The target was the Toprim domain of RecR, a DNA recombination and repair protein, from Endomicrobium trichonymphae. The site was a mainly helical surface, where aliphatic side chains lay among lysines and aspartates.

Target sequence: NIVCVVETPQDLIAVSKVEDYKGLYFVLGGALSPLDAVGPDDIRIDKLIKRLKRDSINEVIIATDADSKGEITAVYLADIIKILGIKVTRLGYGLP

Starting design, a helical minibinder of 64 residues: MSEALELAAFILERASAYLRRKFGNGLAEAYRLERETREAIENGDEERAFRAYILLLREIIANQ

Modelled complex:
């Protein structure tokens, strides 16, 4: 099973219109600001991991589209998902 | 065991394996947080377990 992670419901709509992906989505919530410079306090991460465990997800597509802080958030989530031993791919992420 | 504690155990198991594979015995603070997470789970302390595994994940990430 595969899940595509987006930040907001608006992002879900935008990605669904551009990509041919027809699988599951997970919305992190509108407030990823807890992942600021103090360190990530991602209170949504437990809900994401619960979904990954419950639905036996073996691949996560990260489709967060954001400013520099949003990119840091995406990298942080990818690192967590790797630590859990789950395949992670970043959609449309052409950063240097 | 509650659903929250089952999640903590799932995270701990995977993070512990990753920690040993990637760092061996080199991250003392991560091993302290691993023990704290395990103790919180054993005591049924959902909030302590949550805080501890979040910090464990952060510690691992910060040292990659």
């Amino acid at each position: 099973n595969i899940v595509c992670v987006v930040e907001t419901p608006q992002d879900l709509i935008a990605v669904s219109k551009v990509e041919d992906y027809k699988g599951l989505y997970f919305v992190l919530g509108g407030a990823l600001s807890p992942l600021d410079a103090v360190g990530p306090d991602d209170i949504r991460i437990d809900k994401l991991i619960k979904r990954l465990k419950r639905d036996s997800i073996n691949e996560v597509i990260i489709a967060t589209d954001a400013d520099s802080k949003g990119e840091i958030t995406a990298v942080y989530l990818a690192d967590i998902i790797k630590i859990l031993g789950i395949k992670v791919t970043r959609l449309g992420y052409g950063l240097p | 065991m509650s659903e929250a504690l089952e999640l903590a155990a799932f995270i701990l198991e995977r993070a512990s394996a990753y920690l040993r594979r990637k760092f061996g015995n080199g991250l003392a603070e991560a091993y302290r947080l691993e023990r704290e997470t395990r103790e919180a789970i054993e005591n049924g302390d959902e909030e302590r377990a949550f805080r501890a595994y979040i910090l464990l994940l952060r510690e691992i990430i910060a040292n990659q």

The structures and binding effects described here, however plausible, were computed and never measured.

On the binder's first helix, Leu7, Phe10 and Ile11 gathered around target Ile49, Glu3 formed a salt bridge with target Lys50, and Arg14 hydrogen-bonded to the backbone of target Leu84. Binder Tyr18 joined Leu57, Ile60 and Ile61 of the third helix around target Ile83. Each trial made substitutions in the best binder so far, called the template, which was replaced only when a variant surpassed it.

## Trial 1: positions 7 and 61

Leu7Tyr + Ile61Trp enlarged two aliphatic residues. Leu7 had touched target Asp46, Ile49 and Lys50, and Ile61 target Tyr76, Asp79, Ile80 and Ile83. Predicted affinity declined sharply from the template. The variant could not be placed reliably, perhaps because the rings were too bulky for the existing fit.

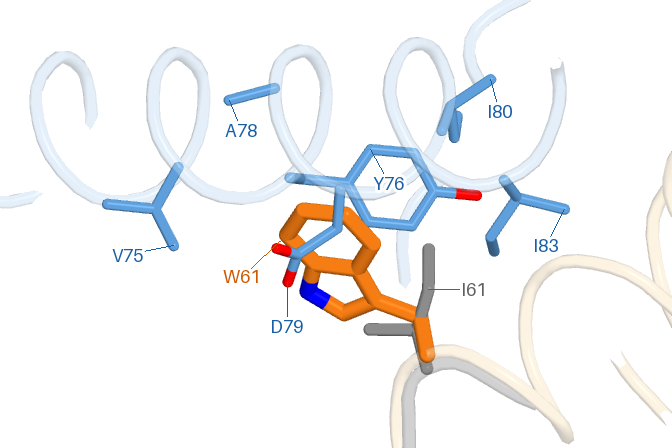
Ile61Trp overlaid on the template's pose near target Tyr76, Asp79, Ile80 and Ile83, with the old side chain gray, the new one orange and target residues blue. Here and below, any dashes link polar atoms that lie close in one sampled model; the text counts only contacts that most of the models share.

## Trial 2: positions 18 and 50

Tyr18Lys + Phe50Val removed rings that had rested on target Ile83 and Asp46, respectively. Modelled binding worsened greatly. Lys18 still reached Ile83, but Val50 had no lasting contact. New contacts from binder Arg51, Tyr53 and Ile54 to target Val38, Asp46 and Asp42 apparently could not make up for the lost aromatic packing.

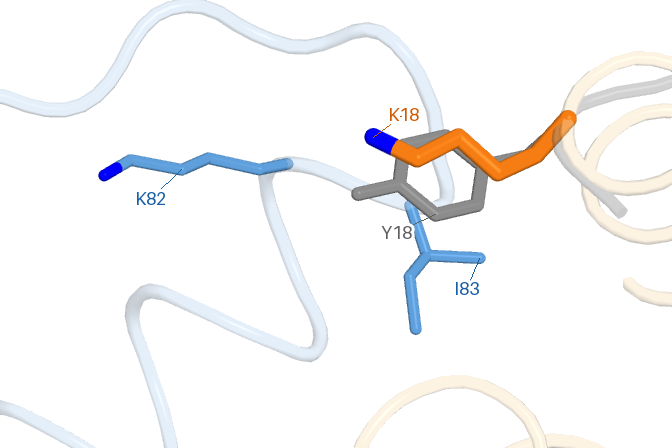
Tyr18Lys beside target Lys82 and Ile83.

## Trial 3: positions 10 and 11

Phe10Trp + Ile11Val changed neighbors that had shared target Ile49, with Phe10 also touching target Lys53 and Ile11 target Leu84. The predicted effect on binding was favorable, and the variant became the template.

Both residues left Ile49. Trp10 spanned target Leu52, Lys53, Leu84 and Ile86, Val11 kept Leu84, and binder Leu7 gained Lys53. The broad indole plausibly helped by bridging nonpolar surface from two target helices, although its effect was not separated from the valine's.

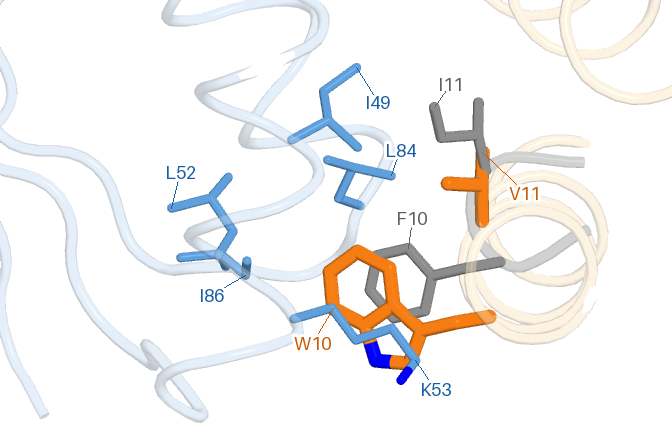
Phe10Trp + Ile11Val among target Ile49, Leu52, Lys53, Leu84 and Ile86.

## Trial 4: positions 60 and 64

Ile60Thr + Gln64Arg replaced an isoleucine lying against target Ile83 and a terminal glutamine that grazed target Asp79. Compared with the template, the pair produced much looser predicted binding. Thr60 retained Ile83, and Arg64 formed a salt bridge with Asp79. An ion pair at a chain end is often worth little, and this one probably did not offset the reduced hydrophobic surface at position 60.

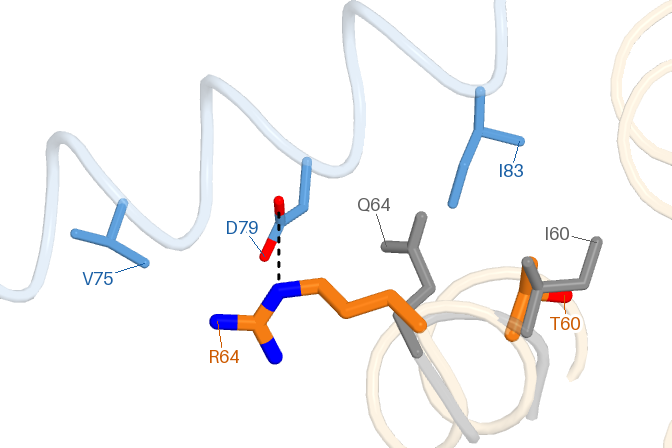
Ile60Thr + Gln64Arg near target Asp79 and Ile83.

## Trial 5: positions 54 and 64

Ile54Phe + Gln64His altered two marginal contacts, with target Ile49 and Asp79, respectively. Computed affinity fell below the template's. Phe54 settled against target Ile45, while His64 found no regular partner. These small changes did not clearly explain the decline.

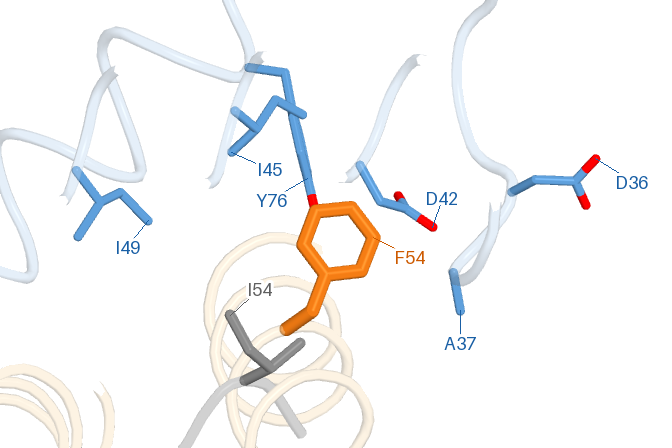
Ile54Phe near target Asp42, Ile45, Ile49 and Tyr76.

## Trial 6: positions 7 and 11

Leu7Phe + Val11Met added bulk where Leu7 had met target Ile49, Lys50 and Lys53, and Val11 target Leu84. The predicted verdict was much worse binding. No dependable binding geometry emerged, and crowding on this face of the first helix was one possible cause.

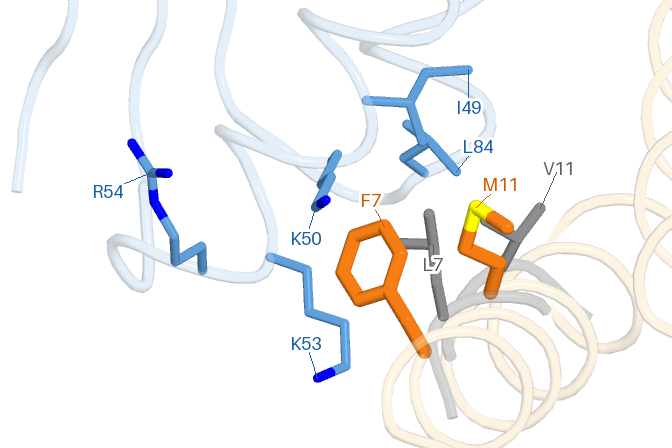
Leu7Phe + Val11Met overlaid on the template's pose near target Ile49, Lys50, Lys53 and Leu84.

## Trial 7: positions 11 and 54

Val11Ile + Ile54Thr restored isoleucine where valine had touched target Leu84, and made a residue that skimmed target Ile49 more polar. The computed effect on binding was favorable, and this variant, still carrying Trp10, became the template.

Ile11 reached both Ile49 and Leu84, whereas Thr54 made no persistent target contact. The extra carbon at position 11 probably recovered useful packing on Ile49, though the threonine may also have contributed.

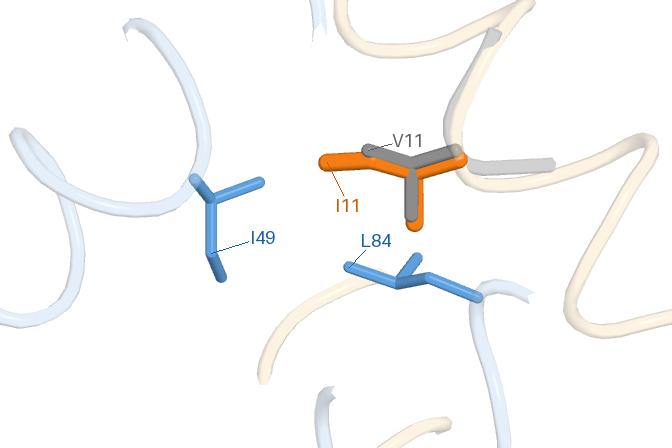
Val11Ile with target Ile49 and Leu84.

## Trial 8: positions 7 and 61

Leu7Ser + Ile61Thr introduced small hydroxyl-bearing side chains. In the new template, Leu7 had lain along target Lys50 and Lys53, and Ile61 against target Tyr76, Asp79 and Ile83. The pair produced far looser modelled binding.

Ser7 only brushed the lysines, Thr61 kept just Asp79, and binder Tyr18 lost its contact with target Lys82. Lost nonpolar packing was the likely cause, since even a lysine offers a hydrocarbon stem that leucine can cover better than serine.

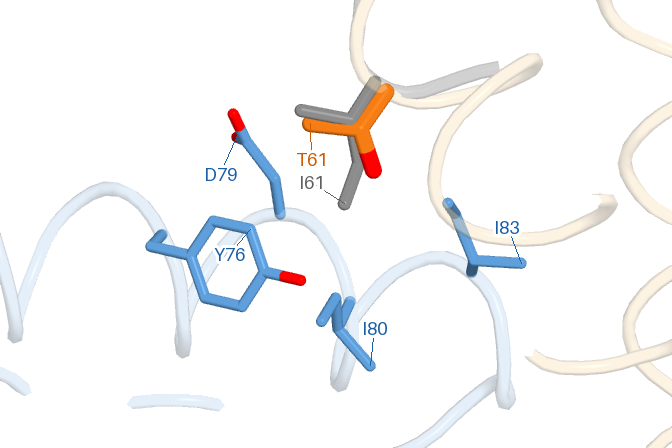
Ile61Thr facing target Tyr76, Asp79, Ile80 and Ile83.

## Trial 9: positions 15 and 50

Ala15Met + Phe50Met changed residues that had made only glancing contact with target Ile83 and Asp46, respectively. Predicted affinity dropped steeply, and the complex could not be modelled with confidence. Such light contacts offered little explanation, although the binder's own packing may have suffered.

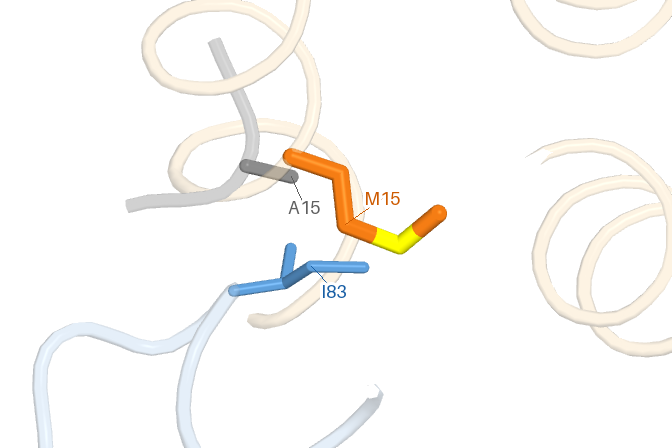
Ala15Met next to target Ile83.

## Trial 10: positions 10 and 58

Trp10Tyr + Arg58Asn replaced the indole spanning target Leu52, Lys53, Leu84 and Ile86, along with an arginine salt-bridged to target Asp41. Binding was predicted to worsen.

Tyr10 touched target Ile49 and Lys53, as the original phenylalanine had, and Asn58 hydrogen-bonded to target Tyr76. Binder Leu7 exchanged target Lys53 for Asp46. The smaller ring's shorter reach, the lost ion pair or both could have been responsible.

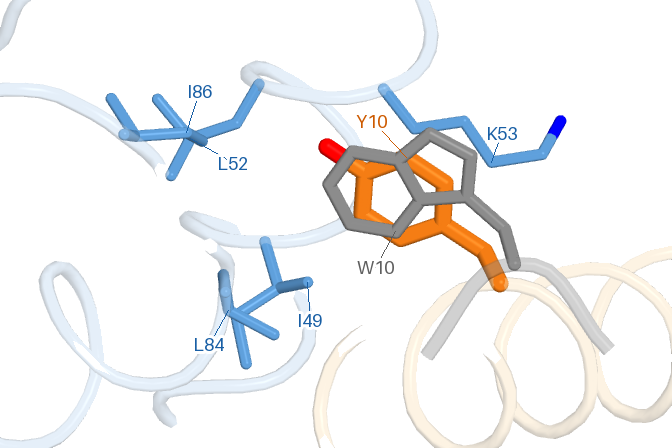
Trp10Tyr among target Ile49, Leu52, Lys53, Leu84 and Ile86.

## Trial 11: positions 6 and 18

Glu6Ala + Tyr18Arg removed a carboxylate at the fringe of target Lys53 and a ring resting on target Lys82 and Ile83. The predicted effect on binding was strongly unfavorable, and the binder's placement was uncertain. Both changes made the binder more positive near target lysines, which may have compounded the loss of the ring.

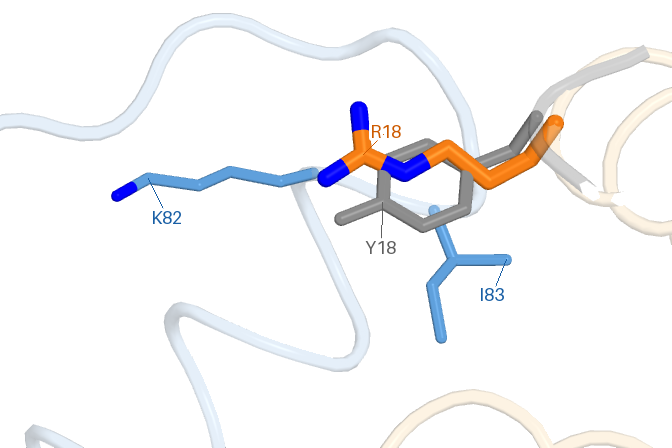
Tyr18Arg beside target Lys82 and Ile83.

## Trial 12: positions 7 and 61

Leu7Tyr + Ile61Val enlarged the residue on target Lys50 and Lys53 and shortened the one on target Tyr76, Asp79 and Ile83. Relative to the template, it produced much looser computed binding.

Tyr7 kept both lysines, added target Ile49 and hydrogen-bonded to the Lys50 backbone. Val61 exchanged target Ile83 for Ile80. Thinner coverage of Ile83, or strain in accommodating the tyrosine, may have outweighed the added contacts.

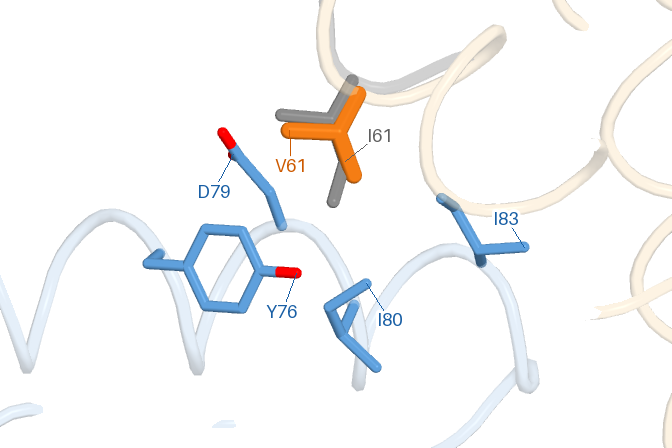
Ile61Val facing target Tyr76, Asp79, Ile80 and Ile83.

## Trial 13: positions 10 and 64

Trp10Met + Gln64Asn put a flexible chain where the indole had covered target Leu52, Lys53, Leu84 and Ile86, and shortened the residue grazing target Asp79. Expected affinity fell far below the template's, with no reliable arrangement of the partners. Losing the broad, rigid ring seemed the likelier cause, given how little Gln64 had touched.

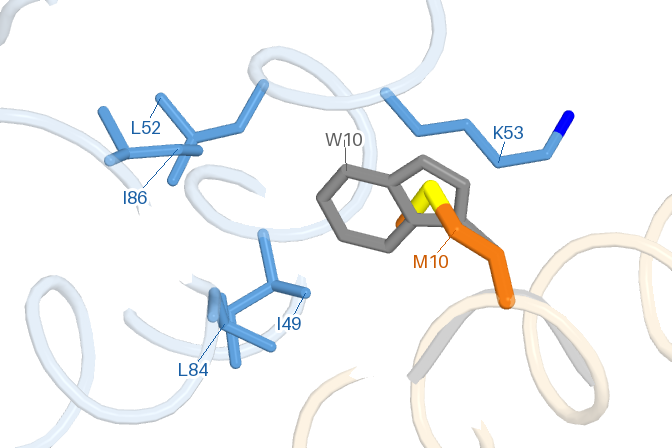
Trp10Met overlaid on the template's pose near target Leu52, Lys53, Leu84 and Ile86.

## Trial 14: positions 60 and 61

Ile60Leu + Ile61Lys changed both isoleucines bordering target Ile83, of which Ile61 had also met target Tyr76 and Asp79. Modelled binding worsened severely, and no trustworthy complex was obtained. Although lysine could in principle pair with Asp79, placing a charge within this largely nonpolar cluster was probably costly.

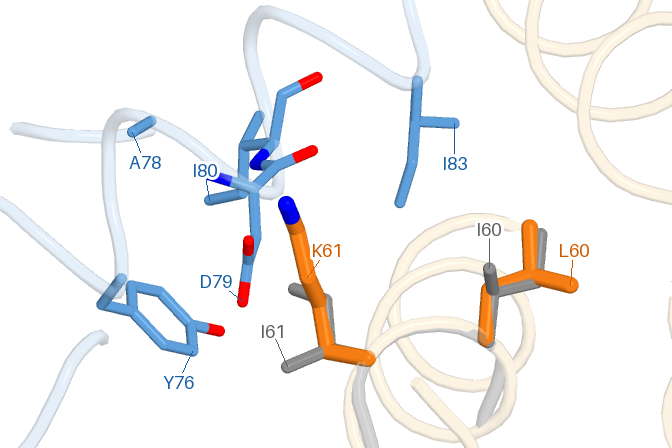
Ile60Leu + Ile61Lys overlaid on the template's pose near target Tyr76, Asp79, Ile80 and Ile83.

## Trial 15: positions 6 and 18

Glu6Asp + Tyr18Leu shortened the acid that had just reached target Lys53 and replaced the ring on target Lys82 and Ile83. The computed effect on binding was highly unfavorable. Asp6 formed a salt bridge with Lys53, while Leu18 held only Ile83. As in trial 4, a new peripheral ion pair apparently failed to compensate for diminished packing.

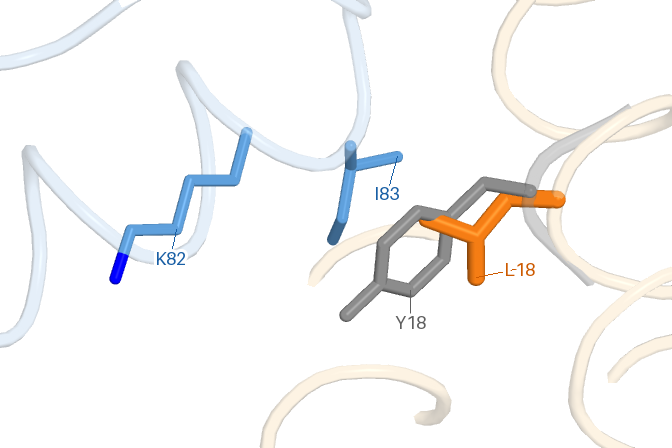
Tyr18Leu beside target Lys82 and Ile83.

## Trial 16: positions 10 and 61

Trp10Glu + Ile61Tyr altered the contacts with target Leu52, Lys53, Leu84 and Ile86 on one side, and target Tyr76, Asp79 and Ile83 on the other. The pair gave far looser predicted binding and no well-defined docking. Glutamate was presumably a poor cover for the aliphatic patch despite the nearby lysine, and tyrosine may have been too large at position 61.

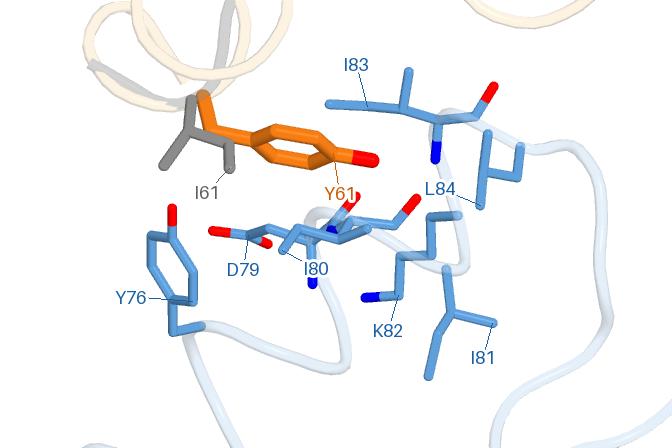
Ile61Tyr overlaid on the template's pose near target Tyr76, Asp79, Ile80 and Ile83.

## Trial 17: positions 15 and 57

Ala15Trp + Leu57Ile changed two neighbors of target Ile83, which the alanine had skimmed and the leucine had pressed against. Computed affinity declined sharply, leaving the binding mode unresolved. As with methionine earlier, position 15 may have lacked room for a large side chain, though altered branching at position 57 could also have mattered.

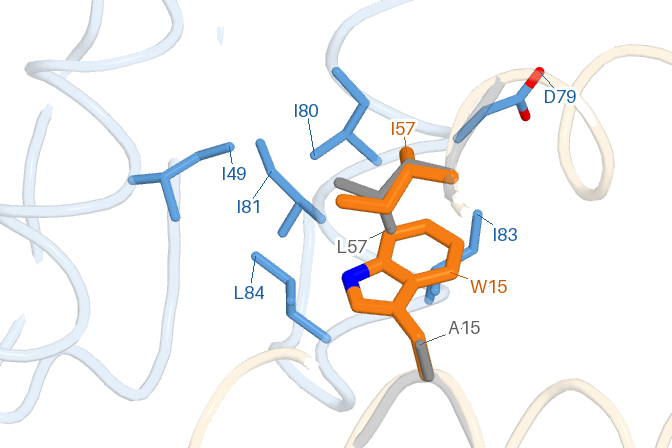
Ala15Trp + Leu57Ile overlaid on the template's pose near target Ile49, Ile80, Ile83 and Leu84.

## Trial 18: positions 6 and 60

Glu6Thr + Ile60Ala trimmed a residue lightly touching target Lys53 and another seated on target Ile83. The predicted verdict was much worse binding. Both contacts survived, so they alone did not explain the result. Alanine, like threonine before it, may have buried too little nonpolar surface at position 60.

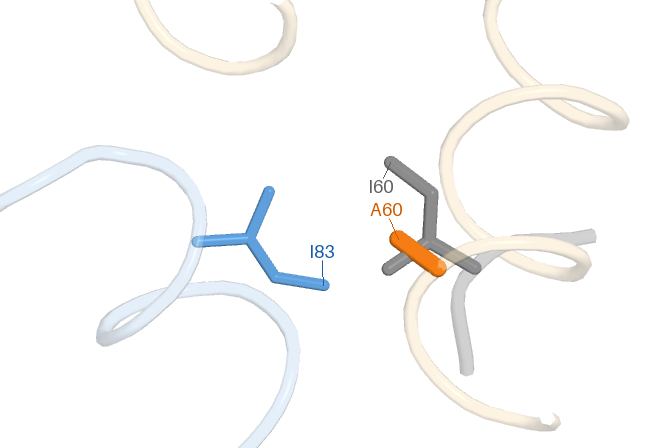
Ile60Ala next to target Ile83.

## Trial 19: positions 57 and 58

Leu57His + Arg58Ala replaced a leucine against target Ile83 and the arginine paired with target Asp41. The modelled effect on binding was strongly unfavorable, and the new contacts could not be assigned with confidence. A polar ring in the hydrophobic cluster and the missing salt bridge were both plausible causes.

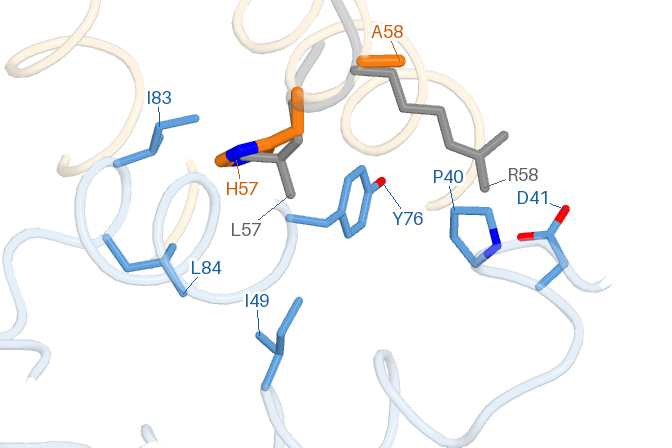
Leu57His + Arg58Ala overlaid on the template's pose near target Asp41, Tyr76 and Ile83.

## The best design

The best design was the template established in trial 7. It differed from the start by Phe10Trp + Ile54Thr, position 11 having returned to isoleucine. It was predicted to bind far better than the starting design, with a confidently modelled interface.

Final sequence: MSEALELAAWILERASAYLRRKFGNGLAEAYRLERETREAIENGDEERAFRAYTLLLREIIANQ

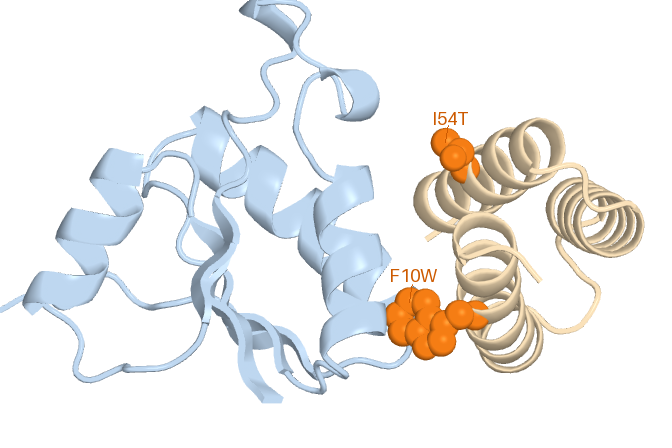
The whole final complex, with the target pale blue, the binder pale orange and the side chains changed by Phe10Trp + Ile54Thr as orange spheres.

## What the target wanted from a binder

Because substitutions came in pairs, preferences at single positions remained inferences. On the binder's first helix, the predictions favored tryptophan at position 10, reaching across target Leu52, Lys53, Leu84 and Ile86, with isoleucine at 11 covering target Ile49 and Leu84. They also favored leucine at 7 along target Lys50 and Lys53, and tyrosine at 18 over target Lys82 and Ile83. Binder Arg14 kept its hydrogen bond to the backbone of target Leu84, but was never varied.

On the third helix, the predictions favored medium-sized aliphatic side chains, Leu57, Ile60 and Ile61, around target Ile83, with binder Arg58 paired to target Asp41. Position 54 accepted a threonine that needed no target contact.

The predictions argued against aromatic residues at binder positions 7 and 61, large residues at 15, replacement of Trp10 or Tyr18, and smaller or more polar residues at 7 or in the cluster around target Ile83. New salt bridges and hydrogen bonds did not rescue variants that gave up this packing. Above all, they favored closely fitted nonpolar contact with the target's aliphatic surface and the lysine stems beside it.